Notes on a Designed Binder for a C-Type Cytochrome

The target is a c-type cytochrome related to methanol metabolism, from Alphaproteobacteria; the chain shown may be one domain of it. Cytochromes of this class carry electrons using a covalently attached heme.

Target sequence: MAKEVKTPDGCITQEGAEFKDGKWVLPDGTPTFRVCKKDNNIVVDWATYNGYRRYHGECHVCHGPNGLGSTYAPALAESLKNMDYGTFLGVVASGRVRDAAGTKFVMPAFGDNKNVMCFINDLYVYLKARGDALPAGQLGGRNRDEKPEEAKAEEKACLGS

The binder is a minibinder, a small protein of three helices with a long loop between the second and third.

Starting binder sequence: QPPPSEESDRAFRRILIMILVRLIGAPEEKFKNMSAEELQKLIRRYPRYARRNGGPFANYPFPEPEDENDEEIAELLRRVR

Here is the predicted structure of the unmutated complex.
């Protein structure tokens, strides 16, 4: 897993991240986050913010607010500390069973869900950021970068709207 | 707003293919002739298939569907490998 680094302008990201086509990516193409602290305010890259929105739309019920877990699911943010990108893709697409104290918890398979799959990278980036750099809390318009034109185009194309 | 179009279908397929390149490791061009439905089957079923057939994910606790057709996924995989 790539190492977290602090940038000179007060942001936390992963070592080697470059901004390409409206997204922060590592040299191998894996998506990553950028979380900045400015004057007691947090500003995240668009993908991280969009992952936050989509998480609350599709994933919140089973994994709890802000990825911290619930009585029905493990803490996603903690799980991603030891989960590579490929494994994350497999888990979201195929589901997961977790056994805790003799009780099974089931994450459903989302591979047929267009509202999840079109934003699977944003979900990854948000949850990875939550585990590595982003404190718990709500994000709004003050807490994010402007939506890139590339993100607008990709969303419209994938969802058909 | 226009109804779903061939362009929208191609864009969705492009995202699914990007995921499959990372998940399976096959080159992007191997997936070009698959429908979105076929790509979604691969994305949803490949990790469990790989686990059952000596591939990656060997100890990952995926859900255990009642009965899943490994032959169907094997056929799709032959088209990309």
């Amino acid at each position: 897993m790539a190492k977290e680094v602090k940038t000179p302008d007060g942001c936390i990201t992963q070592e080697g991240a470059e901004f390409k086509d409206g997204k922060w990516v590592l040299p191998d193409g894996t998506p990553t986050f950028r979380v900045c602290k400015k004057d007691n305010n947090i500003v995240v890259d668009w993908a991280t913010y969009n992952g936050y929105r989509r998480y609350h739309g599709e994933c919140h019920v089973c994994h709890g607010p802000n990825g911290l877990g619930s009585t029905y699911a493990p803490a996603l943010a903690e799980s991603l500390k030891n989960m590579d990108y490929g494994t994350f893709l497999g888990v979201v697409a195929s589901g997961r069973v977790r056994d805790a104290a003799g009780t099974k918890f089931v994450m459903p398979a989302f591979g047929d869900n267009k509202n999840v799959m079109c934003f699977i990278n944003d979900l990854y980036v948000y949850l990875k950021a939550r585990g590595d750099a982003l404190p718990a809390g709500q994000l709004g318009g003050r807490n994010r970068d402007e939506k890139p034109e590339e993100a607008k185009a990709e969303e419209k194309a994938c969802l058909g709207s | 707003q226009p109804p779903p179009s061939e362009e929208s279908d191609r864009a969705f397929r492009r995202i699914l293919i990007m995921i499959l390149v990372r998940l399976i490791g096959a080159p992007e061009e191997k997936f070009k002739n698959m429908s979105a439905e076929e790509l979604q089957k691969l994305i949803r079923r490949y990790p469990r298939y790989a686990r059952r057939n000596g591939g990656p994910f060997a100890n990952y606790p995926f859900p255990e569907p009642e009965d899943e057709n490994d032959e169907e996924i094997a056929e799709l995989l032959r088209r990309v490998r």

In the starting model, the binder's helix 1 lies against target helices, with Phe12 packed on the target's Lys114, Cys118 and Cys158, and Ile19 on Leu89 and Ile120. Helix 2 sits near the target's Gly90, Ser94 and Asp112. The loop runs along Thr87, Val91 and Arg96, and the main chain of the binder's Pro61 pairs with that of the target's Val97. All of these structures, and every verdict on binding below, come from computation; no experiment stands behind them. Each mutant is compared with the parent sequence, meaning the best design so far.

The first mutant carries two substitutions, valine in place of Ile19 on helix 1 and arginine in place of Pro47 on helix 2. Their predicted consequence for complex formation with the target is no real difference, so the parent sequence stays as it is. Val19 still packs on the target's Leu89 but no longer reaches Ile120. Pro47 rests on Gly90 and Ser94, whereas Arg47 only grazes Ser94 and Gly95. Valine is a smaller version of isoleucine, which probably explains why part of that contact survives.

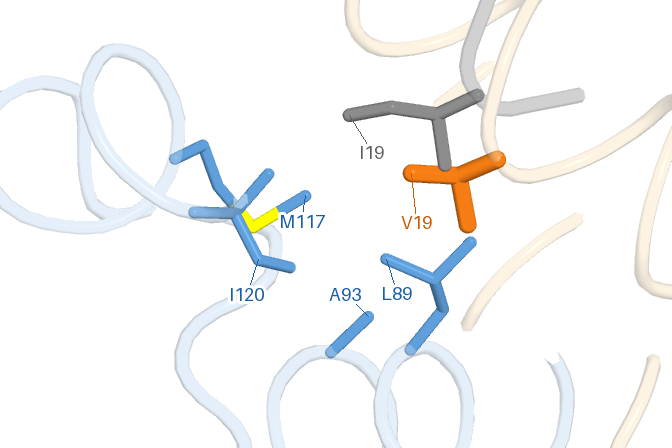
Valine in place of Ile19, with the old side chain in gray, the new one in orange and the target's Leu89, Ala93, Met117 and Ile120 in blue. These views use one predicted model apiece and draw its polar contacts as dashes; the text follows the consensus of the predictions, so the two can differ.

Next comes leucine in place of Phe12, in the middle of helix 1. Predicted affinity for the target after this substitution is reduced, and the parent sequence stands. Phe12 packs on the target's Lys114, Cys118 and Cys158; for Leu12 the model offers no placement that can be trusted. The likely reason is size: leucine is nonpolar too, but it lacks the broad aromatic ring that covers this patch.

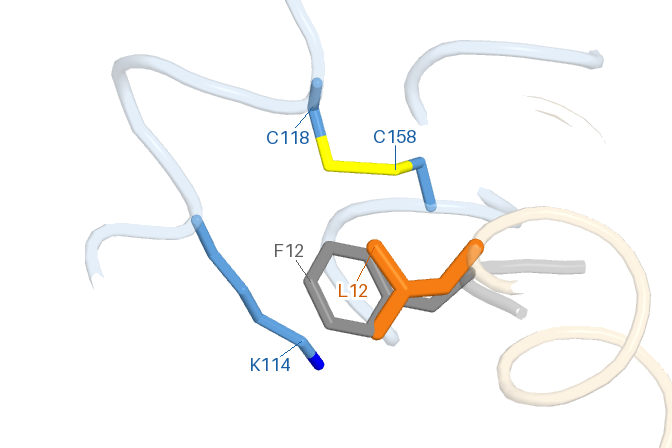
Leucine in place of Phe12, with the target's Lys114, Cys118 and Cys158.

The next mutant has asparagine in place of Arg44, on helix 2. My guess, going by the prediction, is that this substitution leaves binding unchanged, and it is not kept. Arg44 forms a salt bridge with the target's Asp112, and its main chain hydrogen-bonds to Ser94. Asn44 has no charge and loses the salt bridge, while the main-chain bond remains. It seems that this charge pair contributes little to the predicted binding.

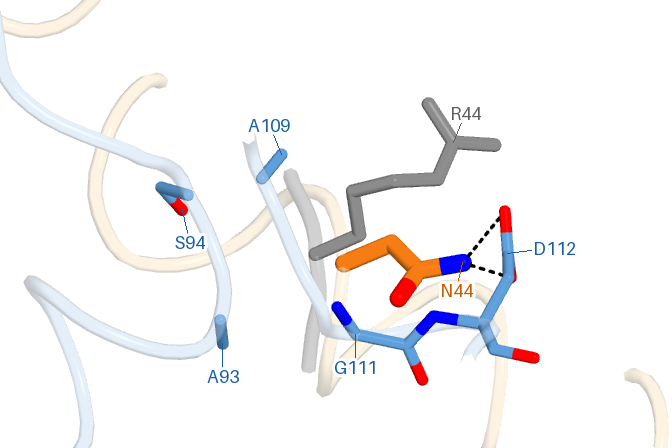
Asparagine in place of Arg44, with the target's Ala93, Ser94, Ala109, Gly111 and Asp112.

Now take tyrosine in place of Pro47, the helix 2 position seen earlier with arginine. Swap it in and the binder ends up, by prediction, a weaker binder, so Pro47 remains. The compact proline packs on the target's Gly90 and Ser94, but the model cannot settle on a reliable position for Tyr47. A large ring is probably too bulky for the space beside these small residues.

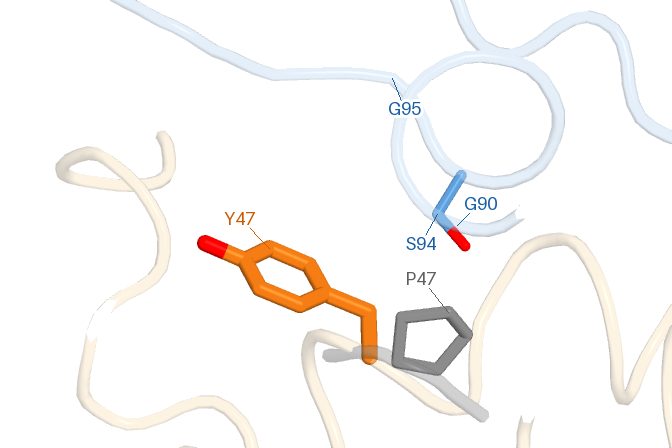
Tyrosine in place of Pro47, with the target's Gly90, Ser94 and Gly95.

Two loop substitutions follow together: arginine in place of Pro56 and glutamate in place of Pro61. The pair appears to improve predicted binding to the target by a large margin, and both are carried into the parent sequence. Pro56 has no steady contact with the target, while Arg56 forms a salt bridge with Asp84 and a hydrogen bond with Thr87. Glu61 does just what Pro61 did, pairing through its main chain with Val97 and packing on it. The new charge attraction at position 56 is a plausible source of the gain, but this mutant alone cannot divide the credit.

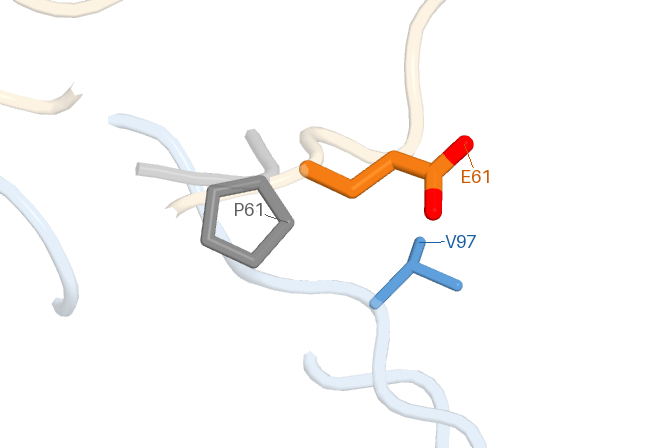
Glutamate in place of Pro61, with the target's Val97.

The next substitution is arginine in place of Glu7, near the start of helix 1. Its predicted consequence for complex formation is no difference, and Glu7 is retained. Glu7 makes only slight contact with the target's Ala157, and Arg7 makes no steady contact at all. Reversing the charge probably matters little because the side chain has so little to do with the target in either form.

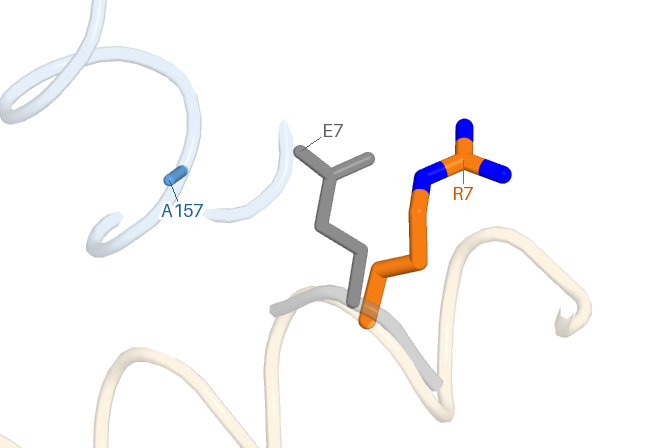
Arginine in place of Glu7, with the target's Ala157.

Another double mutant puts lysine in place of Ser8 on helix 1 and glutamine in place of Glu61 in the loop. Affinity is predicted to be unchanged, and neither substitution is adopted. Ser8 hydrogen-bonds to the target's Lys114 and to the main chain of Ala157 and Gly160; Lys8 manages only a light touch on Ala157. Gln61 keeps both the main-chain pairing and the packing on Val97. That fits a position whose main role is played by its backbone, so losing the negative charge may cost little.

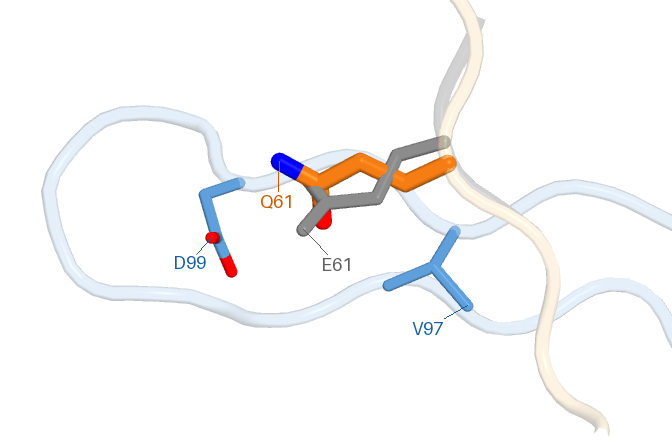
Glutamine in place of Glu61, with the target's Val97 and Asp99.

The loop is altered again with glutamine in place of Arg56 and histidine in place of Phe62. My guess from the prediction is that this pair weakens binding, and the parent sequence keeps Arg56 and Phe62. Gln56 makes no steady contact, so the salt bridge with the target's Asp84 and the hydrogen bond with Thr87 both vanish. His62 still packs on Ser94 and adds a hydrogen bond to its main chain. Losing the charge at position 56 is the likelier cause, though Arg22 also loses its links to Asp28 and Thr30, and the two substitutions are not separated here.

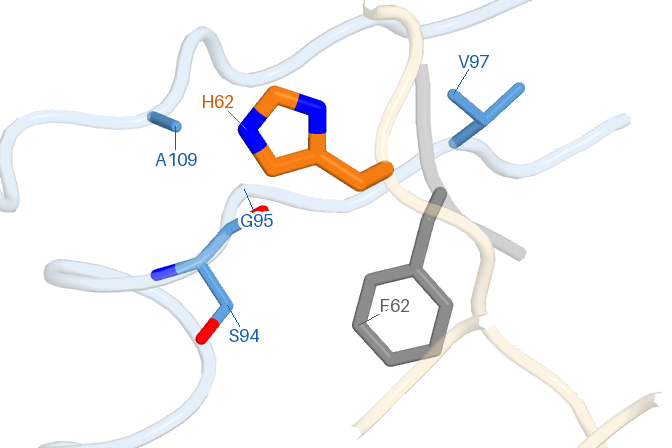
Histidine in place of Phe62, with the target's Ser94, Gly95, Val97 and Ala109.

Leucine in place of Val80 takes us to helix 3. Swap it in and the binder is predicted to bind just like the parent sequence, which is left alone. Neither Val80 nor Leu80 has a steady contact with the target. One nonpolar side chain replaces another away from the interface, so little change is to be expected.

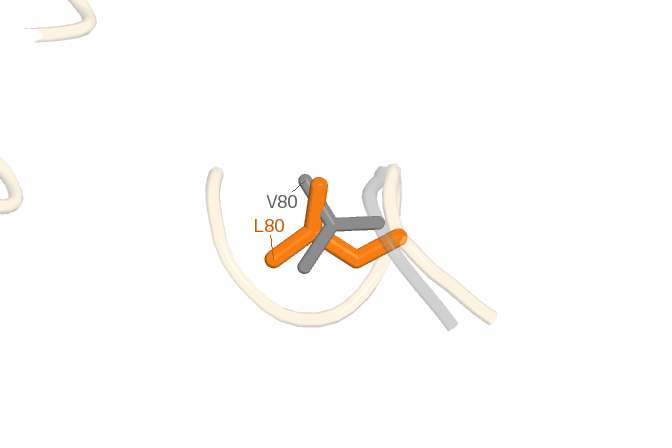
Leucine in place of Val80, where no target residue is close enough to be drawn.

We return to helix 2 with valine in place of Pro47. This substitution appears to improve predicted binding to the target, and Val47 joins the parent sequence. Val47 still packs on the target's Gly90 but gives up Ser94. Meanwhile, on helix 1, Ala11 gains contact with Cys158, and Phe12 with Asp112 and Met117. A small nonpolar side chain evidently fits here, but the contacts at position 47 do not themselves explain why valine surpasses proline.

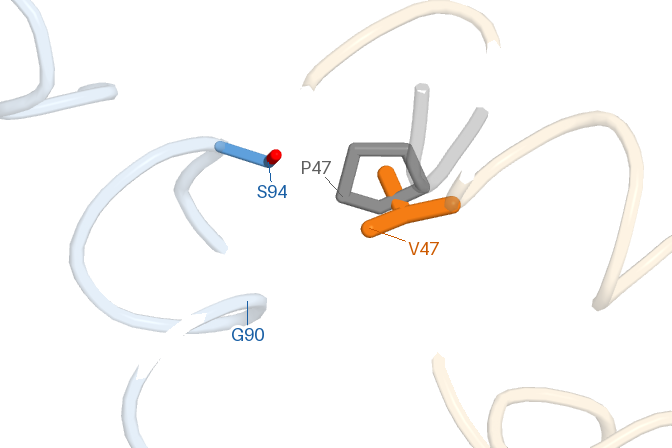
Valine in place of Pro47, with the target's Gly90 and Ser94.

Also on helix 2, the next mutant has asparagine in place of Gln40. The predicted consequence for complex formation is a gain, and Asn40 is carried forward. Gln40 packs on the target's Gly111 and Asp112. Asn40 packs on Gly111 and hydrogen-bonds to its main chain. The shorter side chain, with the same amide group, may simply suit this close spot better.

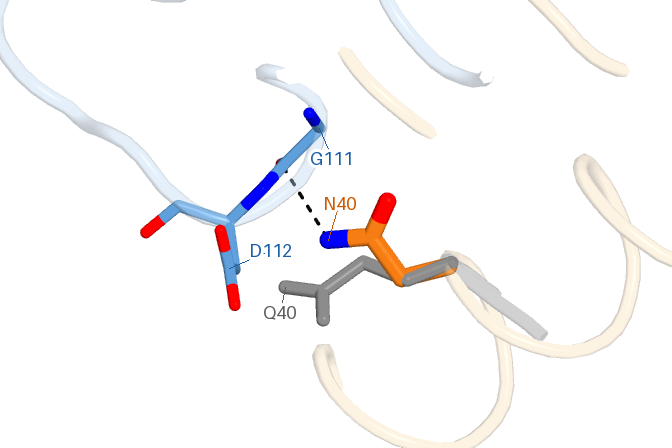
Asparagine in place of Gln40, with the target's Gly111 and Asp112.

Position 44 comes up again, now with glutamine in place of Arg44. Predicted affinity is unchanged, and Arg44 stays. In the current parent sequence Arg44 packs on the target's Ser94, and Gln44 does the same. The positive charge again appears dispensable. Asn40 loses its hydrogen bond to Gly111 in this model without a predicted penalty, so that bond may not be the whole reason for the previous gain.

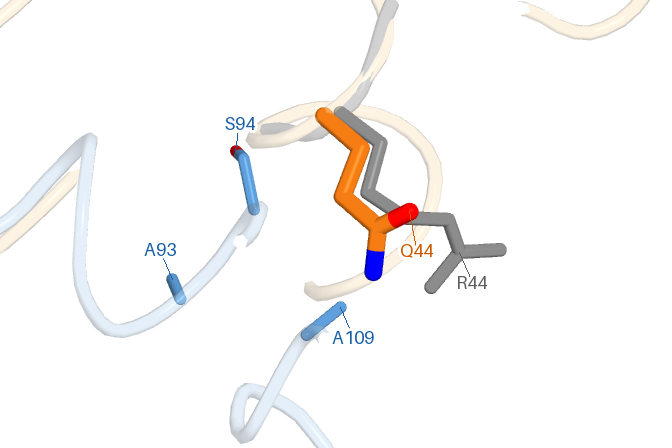
Glutamine in place of Arg44, with the target's Ala93, Ser94 and Ala109.

The same glutamine in place of Arg44 now comes with tyrosine in place of Leu16, on helix 1. My guess, following the prediction, is that the pair weakens binding, and it is set aside. Since Gln44 alone makes no difference in this same parent sequence, the drop points to Tyr16. Yet Tyr16 gains contacts, packing on the target's Gly111 and Met117 and hydrogen-bonding to the main chain of Gly111. Its bulk may disturb its neighbors: Ser8 loses Lys114, Phe12 loses Met117 and Ile15 loses Cys118.

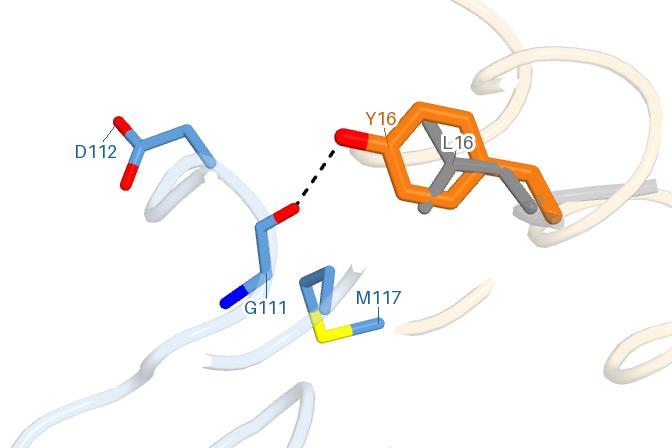
Tyrosine in place of Leu16, with the target's Gly111, Asp112 and Met117.

Leucine in place of Phe12 is tried again, this time in the improved parent sequence. Swap it in and the binder is now predicted to bind about as well as before, so Phe12 is kept. Phe12 packs on the target's Asp112, Lys114 and Met117; Leu12 holds on to Lys114 and Met117. Enough nonpolar contact seems to survive here, unlike in the starting design, where Leu12 had no dependable placement.

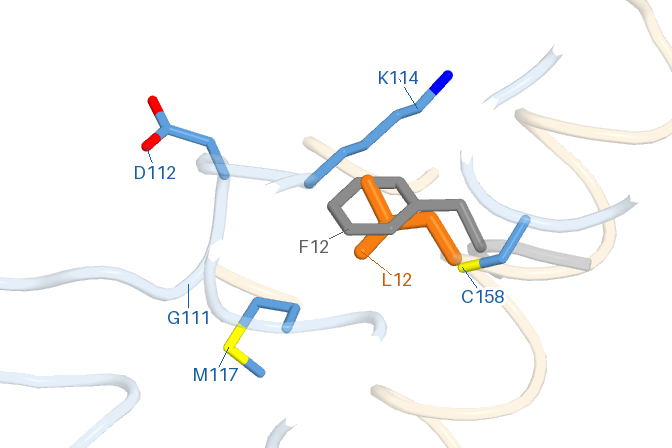
Leucine in place of Phe12 in the later parent sequence, with the target's Gly111, Asp112, Lys114, Met117 and Cys158.

The last mutant joins aspartate in place of Met18, on helix 1, to glutamine in place of Arg44. Together they appear to have no effect on predicted binding, and neither is kept. Met18 packs on the target's Leu89, while Asp18 has no steady contact. Gln44 still packs on Ser94. A charged group is a poor partner for leucine, so the flat result suggests that Met18 contributes little.

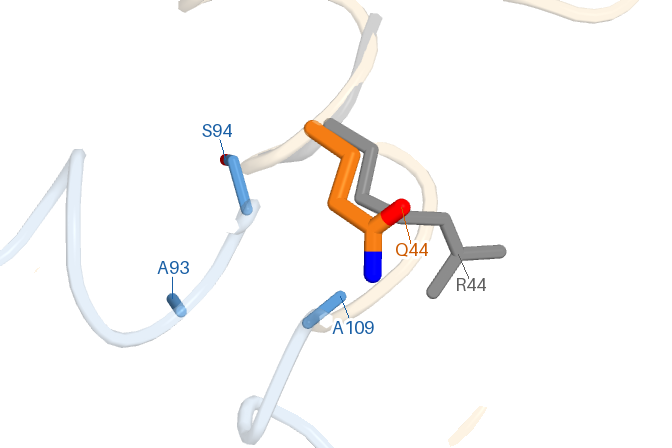
Glutamine in place of Arg44, in the mutant that also carries Asp18, with the target's Ala93, Ser94 and Ala109.

The best design overall is therefore the parent sequence with Asn40, Val47, Arg56 and Glu61, predicted to bind far better than the starting design.

Final binder sequence: QPPPSEESDRAFRRILIMILVRLIGAPEEKFKNMSAEELNKLIRRYVRYARRNGGRFANYEFPEPEDENDEEIAELLRRVR

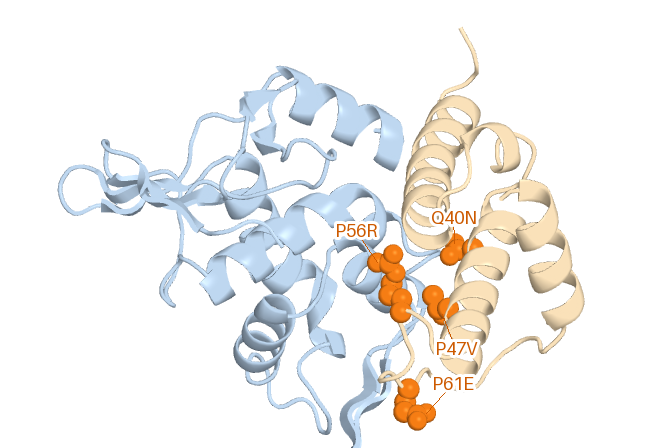
The whole final complex, with the target in pale blue, the binder in pale orange and the side chains that differ from the start as orange spheres.

What does this target want from a binder? The predictions favor a nonpolar helix 1 facing Leu89, Lys114, Met117, Cys118 and Cys158. Phe12 is the safe choice at its position, since leucine is predicted to be harmful in one parent sequence and harmless in another. Leu16 should not become tyrosine. Not every contact on this helix is critical, as Val19 and Asp18 are tolerated in the pairs that carry them.

On helix 2, position 47 favors a small nonpolar side chain, valine above proline, and tyrosine is to be avoided. Position 40 favors the short amide of asparagine beside Gly111. Position 44 accepts arginine, asparagine or glutamine equally well.

In the loop, the predictions favor a positive charge at position 56, near Asp84. Arg56 arrives with a large gain and its removal accompanies a loss, though a second substitution is present both times. Position 61 should keep its main-chain pairing with Val97, which proline, glutamate and glutamine all manage. Positions 7 and 80 have little contact with the target and seem free to vary.